# Designing a nanobody against an iron-molybdenum cofactor biosynthesis protein

How does a binder grip a surface where charged side chains lie beside oily ones? Covering nonpolar groups tends to help, but pulling a charge away from water costs energy unless it finds a partner. That is the problem at this site on a dinitrogenase iron-molybdenum cofactor biosynthesis protein from Euryarchaeota.

Target sequence, possibly a single domain: MRIGIPVMDKNGYESIIGQHFGRVPYFAIVDMEKKDISFIDNTSEHFGGMGKPPELLRSNDVEIMLCSALGPKAIQLFESYGIEIFVGASGTVRNTMEQWKNGNLREATDANACKEHRH

Starting nanobody: QVQLVESGGGLVQAGGSLRLSCAASGYTSSILRMGWYRQAPGKERELVAGIFISVDVTYYADSVKGRFTISRDNAKNTVYLQMNSLKPEDTAVYYCAARLRGNRPVLYWGQGTQVTVSS

Modelled complex:
């Protein structure tokens, strides 16, 4: 299981999360099986910051994104790539991972999927 | 294909407890997460609780936090919902759901089990 987190720097688990997935310079990739962290550049040259990040994360086998907030249209877009969203993250990657592990982040994607795709 | 069978629903007085079970069968090795959703008459289906299978990360709707506990038994591909301090507002049909790994935002659903909390 690989987790994507929008970040402002490449400082391992101390990297600061960004507030808008389309405007951050990097994504942190946490591999829960290998127990390591890596980074990818958010180099979107052709979109206003929304349409490229879901493809980028999916091509890196990201299944879950943890972020501070996300709008309904962006949630639907990430869902269409099979990426599930949890919101309410704050602080560093370390803080965000702890929030997620302790159940302190909120699921954003299943409510929309439940309403639209019951099968 | 995955099939989900819920059990343990029933009638209980306010303040009481129930334990729901959801047994998964079929192609269960690819389950990413399982969860419980509920739907009261005339209302939309809403998340209650979920669990990521490989890492035992749990999450809850705010309305049930501290009262409900989701857990699992890997040996039997079964998840449980322990519901304590039940309120009349918890009255609903409770559905088990599973998300398989992949690039499609599709949940598999059980048939549902009725929970009725009387005052």
């Amino acid at each position: 299981m690989r987790i994507g987190i929008p970040v402002m720097d490449k400082n391992g688990y101390e990297s600061i999360i960004g507030q808008h997935f389309g405007r951050v310079p990097y994504f942190a990739i946490v591999d829960m099986e290998k127990k390591d962290i890596s980074f990818i550049d958010n180099t979107s040259e052709h979109f206003g910051g929304m349409g490229k990040p879901p493809e980028l994360l999916r091509s890196n086998d990201v299944e879950i994104m943890l972020c501070s907030a996300l709008g309904p249209k962006a949630i639907q877009l990430f869902e269409s790539y099979g990426i599930e969203i949890f919101v309410g993250a704050s602080g560093t990657v370390r803080n965000t991972m702890e929030q997620w592990k302790n159940g302190n982040l909120r699921e954003a994607t299943d409510a929309n999927a439940c309403k639209e795709h019951r099968h | 294909q995955v099939q989900l069978v819920e059990s343990g629903g029933g009638l209980v007085q306010a303040g009481g407890s129930l334990r729901l079970s959801c047994a998964a069968s079929g192609y269960t090795s690819s389950i990413l997460r399982m969860g419980w959703y509920r739907q009261a008459p005339g209302k939309e289906r809403e998340l209650v609780a979920g669990i990521f299978i490989s890492v035992d990360v749990t999450y809850y709707a705010d309305s049930v936090k501290g009262r409900f506990t989701i857990s699992r038994d890997n040996a039997k591909n079964t998840v449980y919902l322990q519901m304590n301090s039940l309120k009349p507002e918890d009255t609903a049909v409770y559905y088990c759901a599973a998300r398989l790994r992949g690039n499609r935002p599709v949940l598999y659903w059980g048939q549902g089990t009725q929970v009725t909390v009387s005052s």

All structures and changes in binding here come from computation, not experiment. Numbering runs sequentially along each chain rather than by an antibody scheme. Each variant is built on and compared with the current lead, the best design so far.

## Tyrosine in place of Phe52, asparagine in place of Arg101

The binder's Phe52, in CDR2, rests against target Ile64, Phe86 and Trp100, while its Arg101, in CDR3, forms a salt bridge with target Glu63. What happens when both change?

Result: The variant is inferior by the score. It has no reliable modelled placement, and neither mutation can be singled out as the cause.

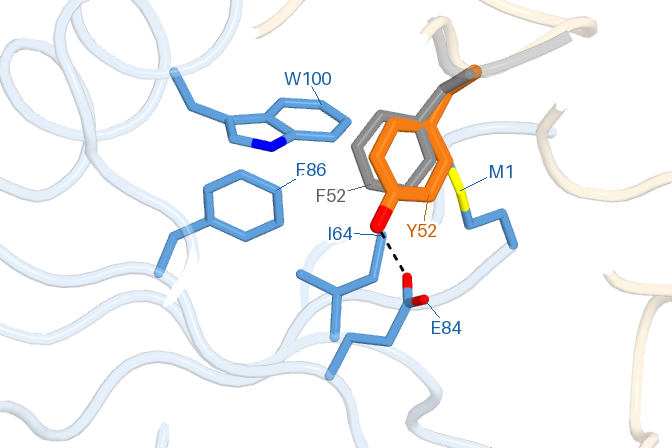
Tyrosine (orange) in place of Phe52 (gray), with target Ile64, Phe86 and Trp100 (blue). Only one of the repeated predictions is pictured each time, with dashes for its possible hydrogen bonds; only those that persist from model to model count as bonds in the text.

## Aspartate in place of Gly102

In CDR3, the backbone of Gly102 hydrogen-bonds to target Arg58. How does an acidic side chain fare here?

Result: The calculation disfavors it. No dependable pose emerges to explain why, though the loop may need glycine's flexibility.

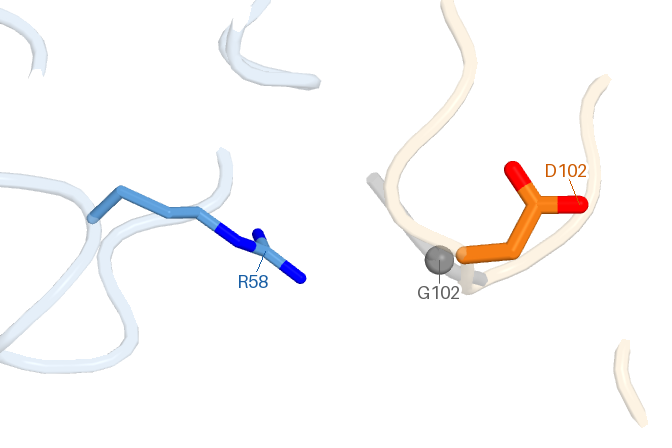
Aspartate in place of Gly102, with target Arg58.

## Isoleucine in place of Phe52, glutamate in place of Ser54

Within CDR2, Phe52 meets target Ile64, Phe86 and Trp100, and Ser54 grazes target Met1. What do a branched side chain and an acid do together?

Result: The pair is superior by the score and gives the new lead. Binder Ile52 contacts target Met1, Ile64 and Phe86. Binder Glu54 lies against Met1 and hydrogen-bonds to its backbone, despite the like charge of target Glu63 nearby. Either mutation, or both, could be responsible.

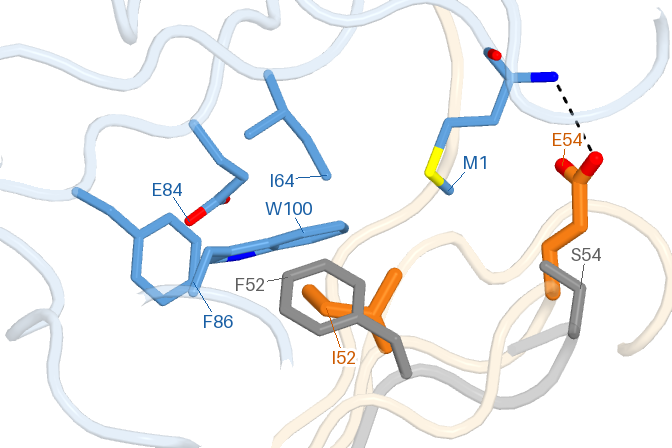
Isoleucine in place of Phe52 and glutamate in place of Ser54, with target Met1, Ile64, Phe86 and Trp100.

## Arginine in place of Tyr59

Tyr59, in CDR2, leans on target Phe86 and Glu107. What comes of trading its ring for a positive charge?

Result: The trade is disfavored by the calculation. The arginine forms a salt bridge with target Glu107 and touches target Gly103, but leaves Phe86, and the binder shifts. The charge pair apparently cannot replace the ring's packing.

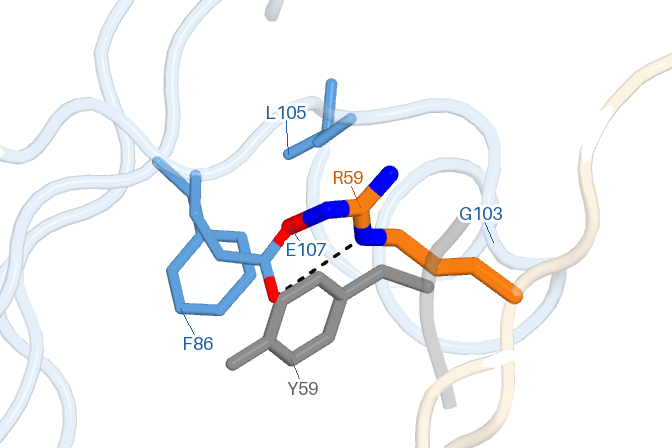
Arginine in place of Tyr59, with target Phe86, Gly103 and Glu107.

## Lysine in place of Arg33

In the current lead, Arg33 of CDR1 lies against target Glu84 and pairs with its charge. Does the kind of positive side chain matter?

Result: Lysine is far superior by the score and is carried forward. It keeps the Glu84 contacts and adds a salt bridge to target Glu107, which arginine also makes in the starting design. The slimmer lysine may fit more easily between these acids.

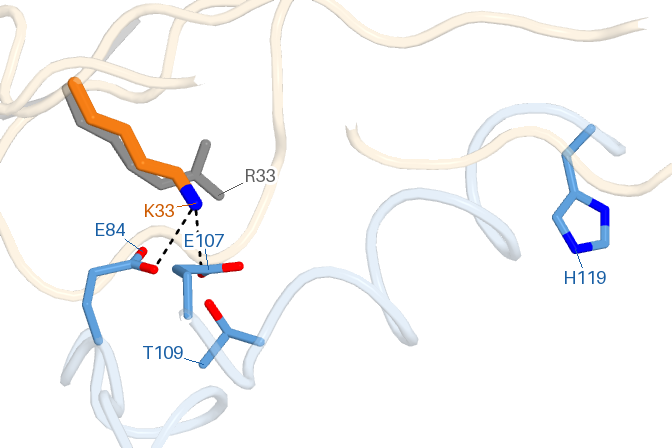
Lysine in place of Arg33, with target Glu84, Glu107 and Thr109.

## Alanine in place of Pro105

Pro105, in CDR3, sits against target Glu79. What follows when its ring is removed?

Result: The calculation favors this variant, which becomes the current lead. Alanine only brushes target Glu79 and Ser80. Elsewhere, binder Lys33 gains a hydrogen bond to target Thr109, while framework Tyr37 hydrogen-bonds to target Glu107 and contacts target Ala111. A less constrained loop may let the rest of the binder settle.

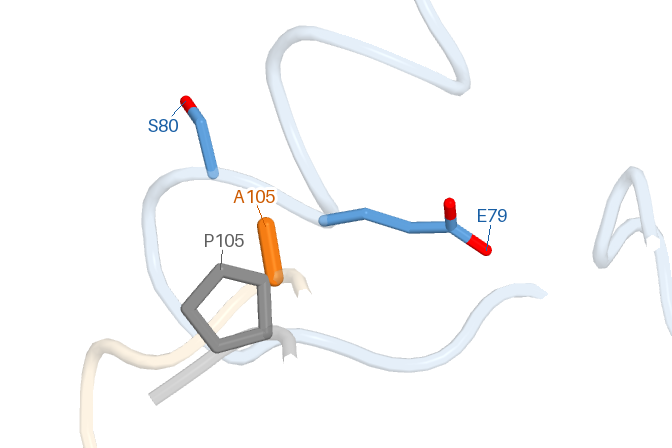
Alanine in place of Pro105, with target Glu79 and Ser80.

## Threonine in place of Tyr59

Binder Tyr59 now touches target Phe86, Gly103 and Glu107, hydrogen-bonding to the last. How does a smaller hydroxyl-bearing residue compare?

Result: It is far inferior by the score. Threonine still touches Phe86 and Glu107 but loses Gly103 and the hydrogen bond. Binder Lys33 and Tyr37 also lose hydrogen bonds, so tyrosine's reach probably supports the surrounding network.

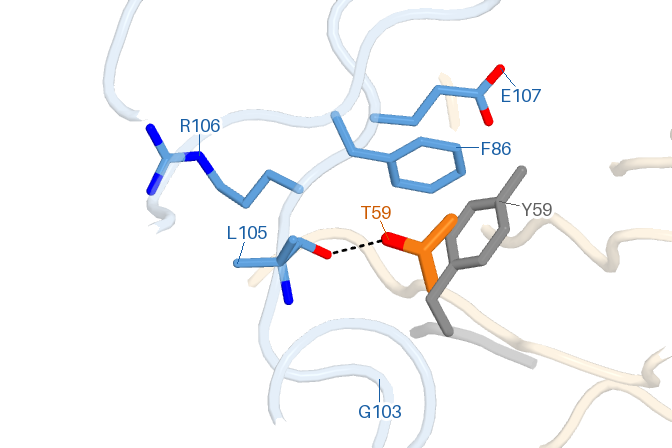
Threonine in place of Tyr59, with target Phe86, Gly103 and Glu107.

## Threonine in place of Arg101

Binder Arg101 forms a salt bridge with target Glu63. What does a short, neutral replacement do?

Result: The score is essentially unchanged, and the current lead stays. Threonine hardly reaches Glu63, suggesting that the salt bridge contributes little overall.

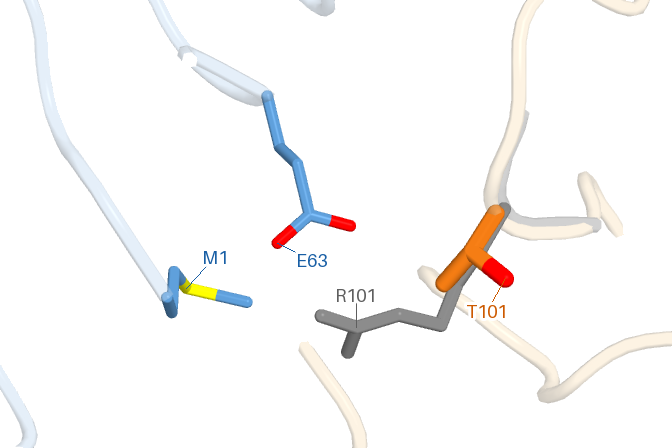
Threonine in place of Arg101, with target Met1 and Glu63.

## Phenylalanine in place of Leu32

Leu32, in CDR1, rests on target Glu84. How does an aromatic ring fare there?

Result: Phenylalanine is disfavored by the calculation. It reaches target Met1, Glu63 and Ile64 as well as Glu84, but binder Lys33 loses target Thr109, and binder Tyr37 loses target Glu107 and Ala111. The added packing seems to cost more useful contacts.

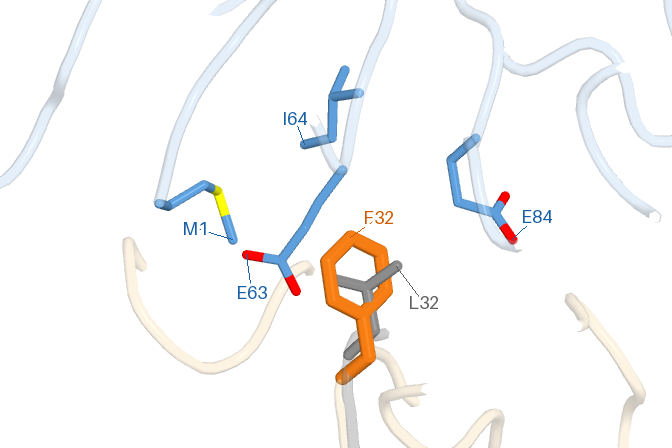
Phenylalanine in place of Leu32, with target Met1, Glu63, Ile64 and Glu84.

## Phenylalanine in place of Leu32, lysine in place of Arg99

The binder's Leu32 and Arg99 both touch target Glu84, with the CDR3 arginine also forming a salt bridge. What if they change together?

Result: By the score, this variant is far inferior. Lysine keeps the salt bridge, while the ring's contacts and the losses at binder Lys33 and Tyr37 recur. Phenylalanine alone costs less, so lysine probably adds to the penalty, although its contacts do not show why.

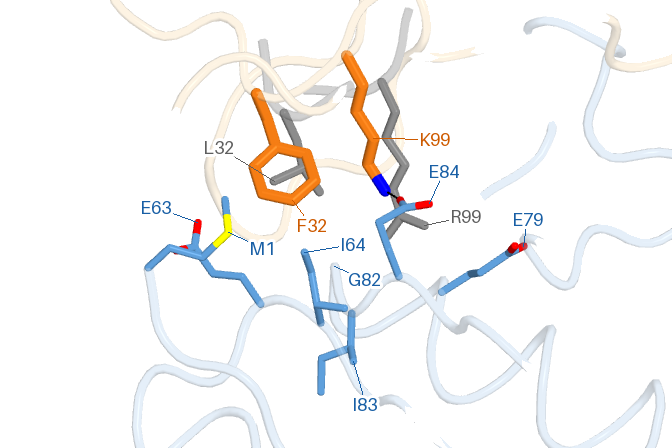
Phenylalanine in place of Leu32 and lysine in place of Arg99, with target Met1, Glu63, Ile64 and Glu84.

## Serine in place of Leu32

What happens if binder Leu32, lying against target Glu84, becomes small and polar?

Result: The calculation strongly disfavors the mutation. Serine makes no lasting target contact, and hydrogen bonds vanish from binder Lys33 to target Thr109 and from binder Arg45 to target Asn112. Leucine's shape may help position its neighbor Lys33.

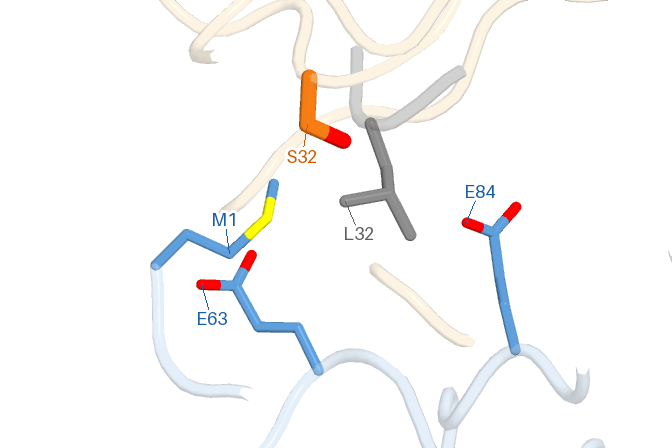
Serine in place of Leu32, with target Met1, Glu63 and Glu84.

## Tyrosine in place of Asn103

Asn103, in CDR3, skims target Arg58, Ser80, Tyr81 and Gly82. What does a larger side chain change?

Result: The variant is about level by the score and is not kept. Tyrosine settles against target Arg58 and Tyr81, and binder Arg104 gains a backbone hydrogen bond with target Ser80. These contacts bring no evident predicted benefit.

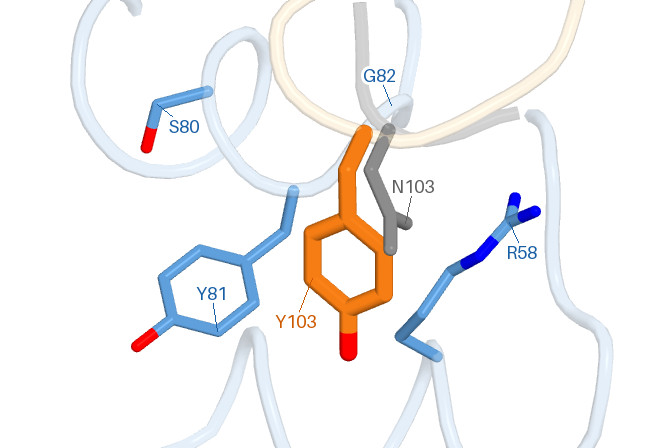
Tyrosine in place of Asn103, with target Arg58, Ser80, Tyr81 and Gly82.

## Serine in place of Arg101

How does a small hydroxyl group compare with binder Arg101 and its salt bridge to target Glu63?

Result: The calculation has no clear preference, so arginine remains. Serine hydrogen-bonds to Glu63, and as with threonine, the positive charge appears dispensable.

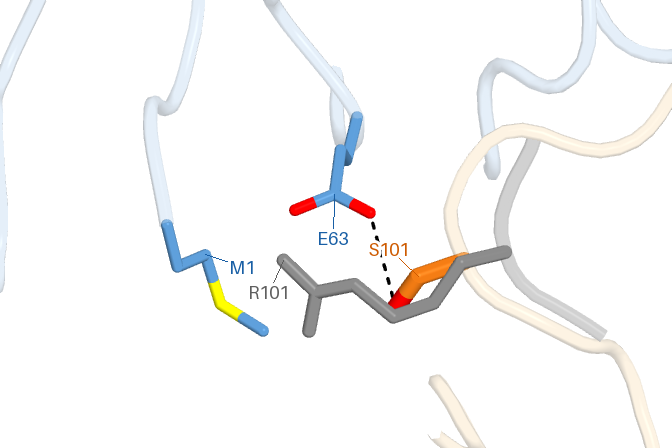
Serine in place of Arg101, with target Met1 and Glu63.

## Tryptophan in place of Leu32

Binder Leu32 contacts target Glu84. What does the largest aromatic side chain do in its position?

Result: Tryptophan is far inferior by the score. It touches target Met1, Ile64 and Glu84, but the binder moves, and its Lys33 and Tyr37 lose hydrogen bonds. The ring is probably too bulky for the lead's arrangement.

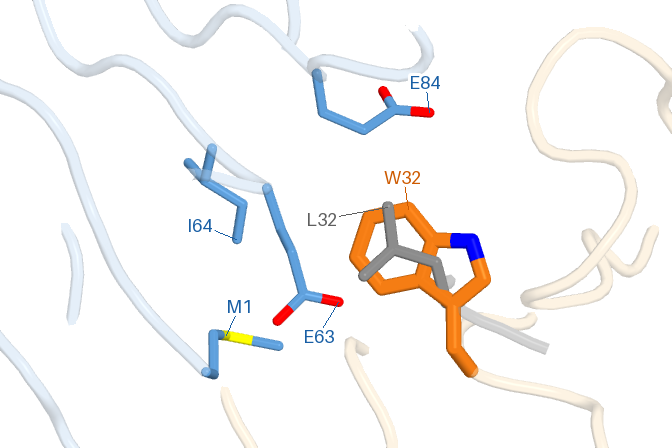
Tryptophan in place of Leu32, with target Met1, Ile64 and Glu84.

## Tyrosine in place of Leu32, aspartate in place of Arg104

Binder Leu32 meets target Glu84, while Arg104, in CDR3, lightly touches target Glu79 and Gly82. How does a ring combined with a charge reversal fare?

Result: The pair is heavily disfavored by the calculation. Tyrosine contacts target Met1, Ile64 and Glu84, aspartate finds no steady partner, and binder Lys33 again loses target Thr109. This resembles the other aromatic replacements, but the mutations' effects cannot be separated.

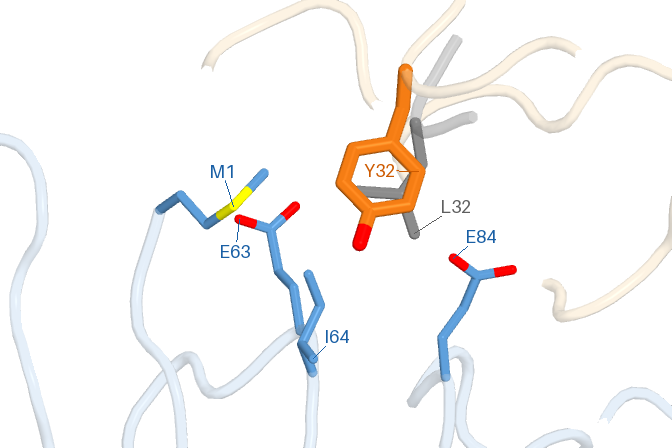
Tyrosine in place of Leu32, with target Met1, Ile64 and Glu84.

## Histidine in place of Leu32

Binder Leu32 offers target Glu84 a nonpolar surface. What if it offers a hydrogen-bonding ring instead?

Result: The score marks histidine as far inferior. It does bond to Glu84, but binder Lys33, Arg45 and Leu47 lose contacts with target Thr109, Asn112 and Glu107, respectively. Shape seems to matter more here than polar pairing.

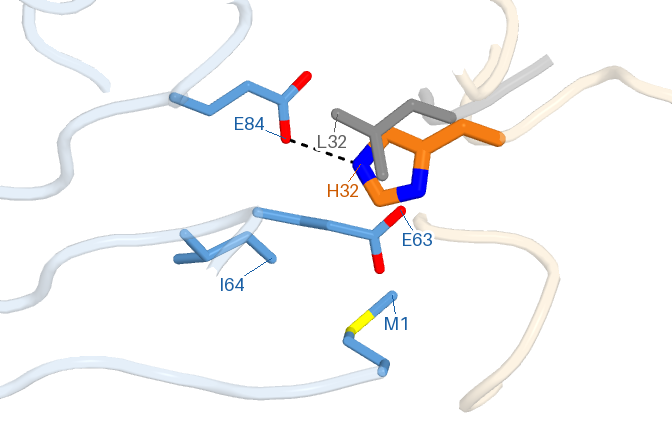
Histidine in place of Leu32, with target Met1, Glu63, Ile64 and Glu84.

## Serine in place of Lys33

Binder Lys33 forms salt bridges with target Glu84 and Glu107 and hydrogen-bonds to target Thr109. How does a short, uncharged residue compare?

Result: Serine is inferior by the score. It hydrogen-bonds only to Glu84, and binder Tyr59 switches its hydrogen bond from Glu107 to Glu84. Lost charge and reach are the likely causes.

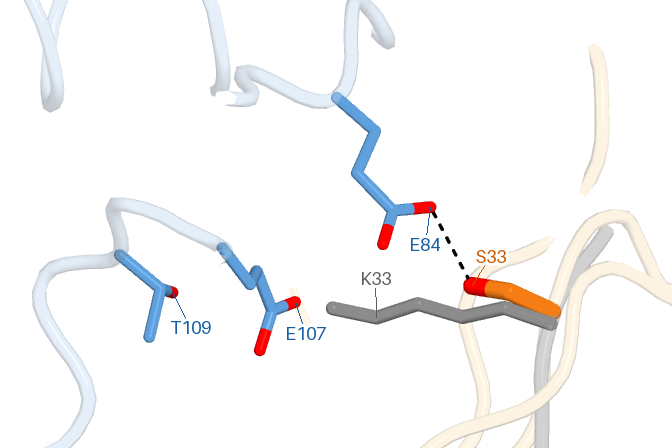
Serine in place of Lys33, with target Glu84, Glu107 and Thr109.

## Which design comes out best?

The overall best carries lysine in place of Arg33, isoleucine in place of Phe52, glutamate in place of Ser54 and alanine in place of Pro105. It is far superior to the start by the score, and its interface is predicted with confidence.

Final nanobody: QVQLVESGGGLVQAGGSLRLSCAASGYTSSILKMGWYRQAPGKERELVAGIIIEVDVTYYADSVKGRFTISRDNAKNTVYLQMNSLKPEDTAVYYCAARLRGNRAVLYWGQGTQVTVSS

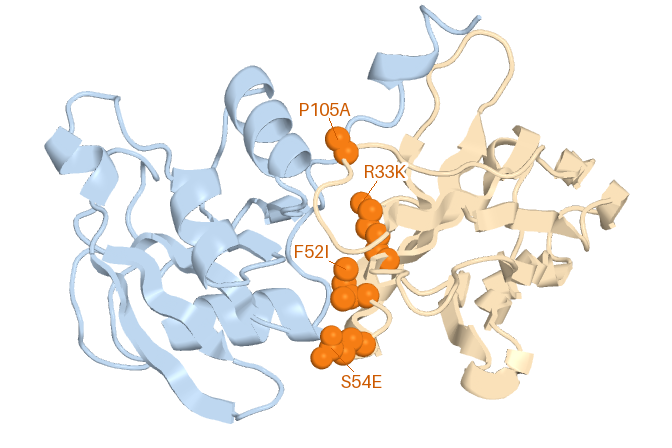
The final complex, with the target pale blue, the binder pale orange and the side chains that differ from the start as orange spheres.

## What does this target want from a binder?

The predictions favor a well-placed positive charge, with binder Lys33 reaching target Glu84, Glu107 and Thr109. Around it, binder Arg99 pairs with Glu84, and binder Tyr37 and Tyr59 hydrogen-bond to Glu107. At binder position 32, medium-sized, aliphatic leucine is preferred to every replacement tried.

In the model, the binder's nonpolar Ile52, Val55 and Val57 together cover target Met1, Ile64, Phe86 and Trp100, although isoleucine is tested only alongside binder Glu54. In CDR3, alanine is favored over proline at 105, while 101 and 103 tolerate the single mutations tried.

The predictions argue against rings or serine at binder position 32, serine at 33, arginine or threonine at 59, and aspartate at 102. Above all, they discourage adding a local contact at the expense of the network around target Glu84, Glu107 and Thr109.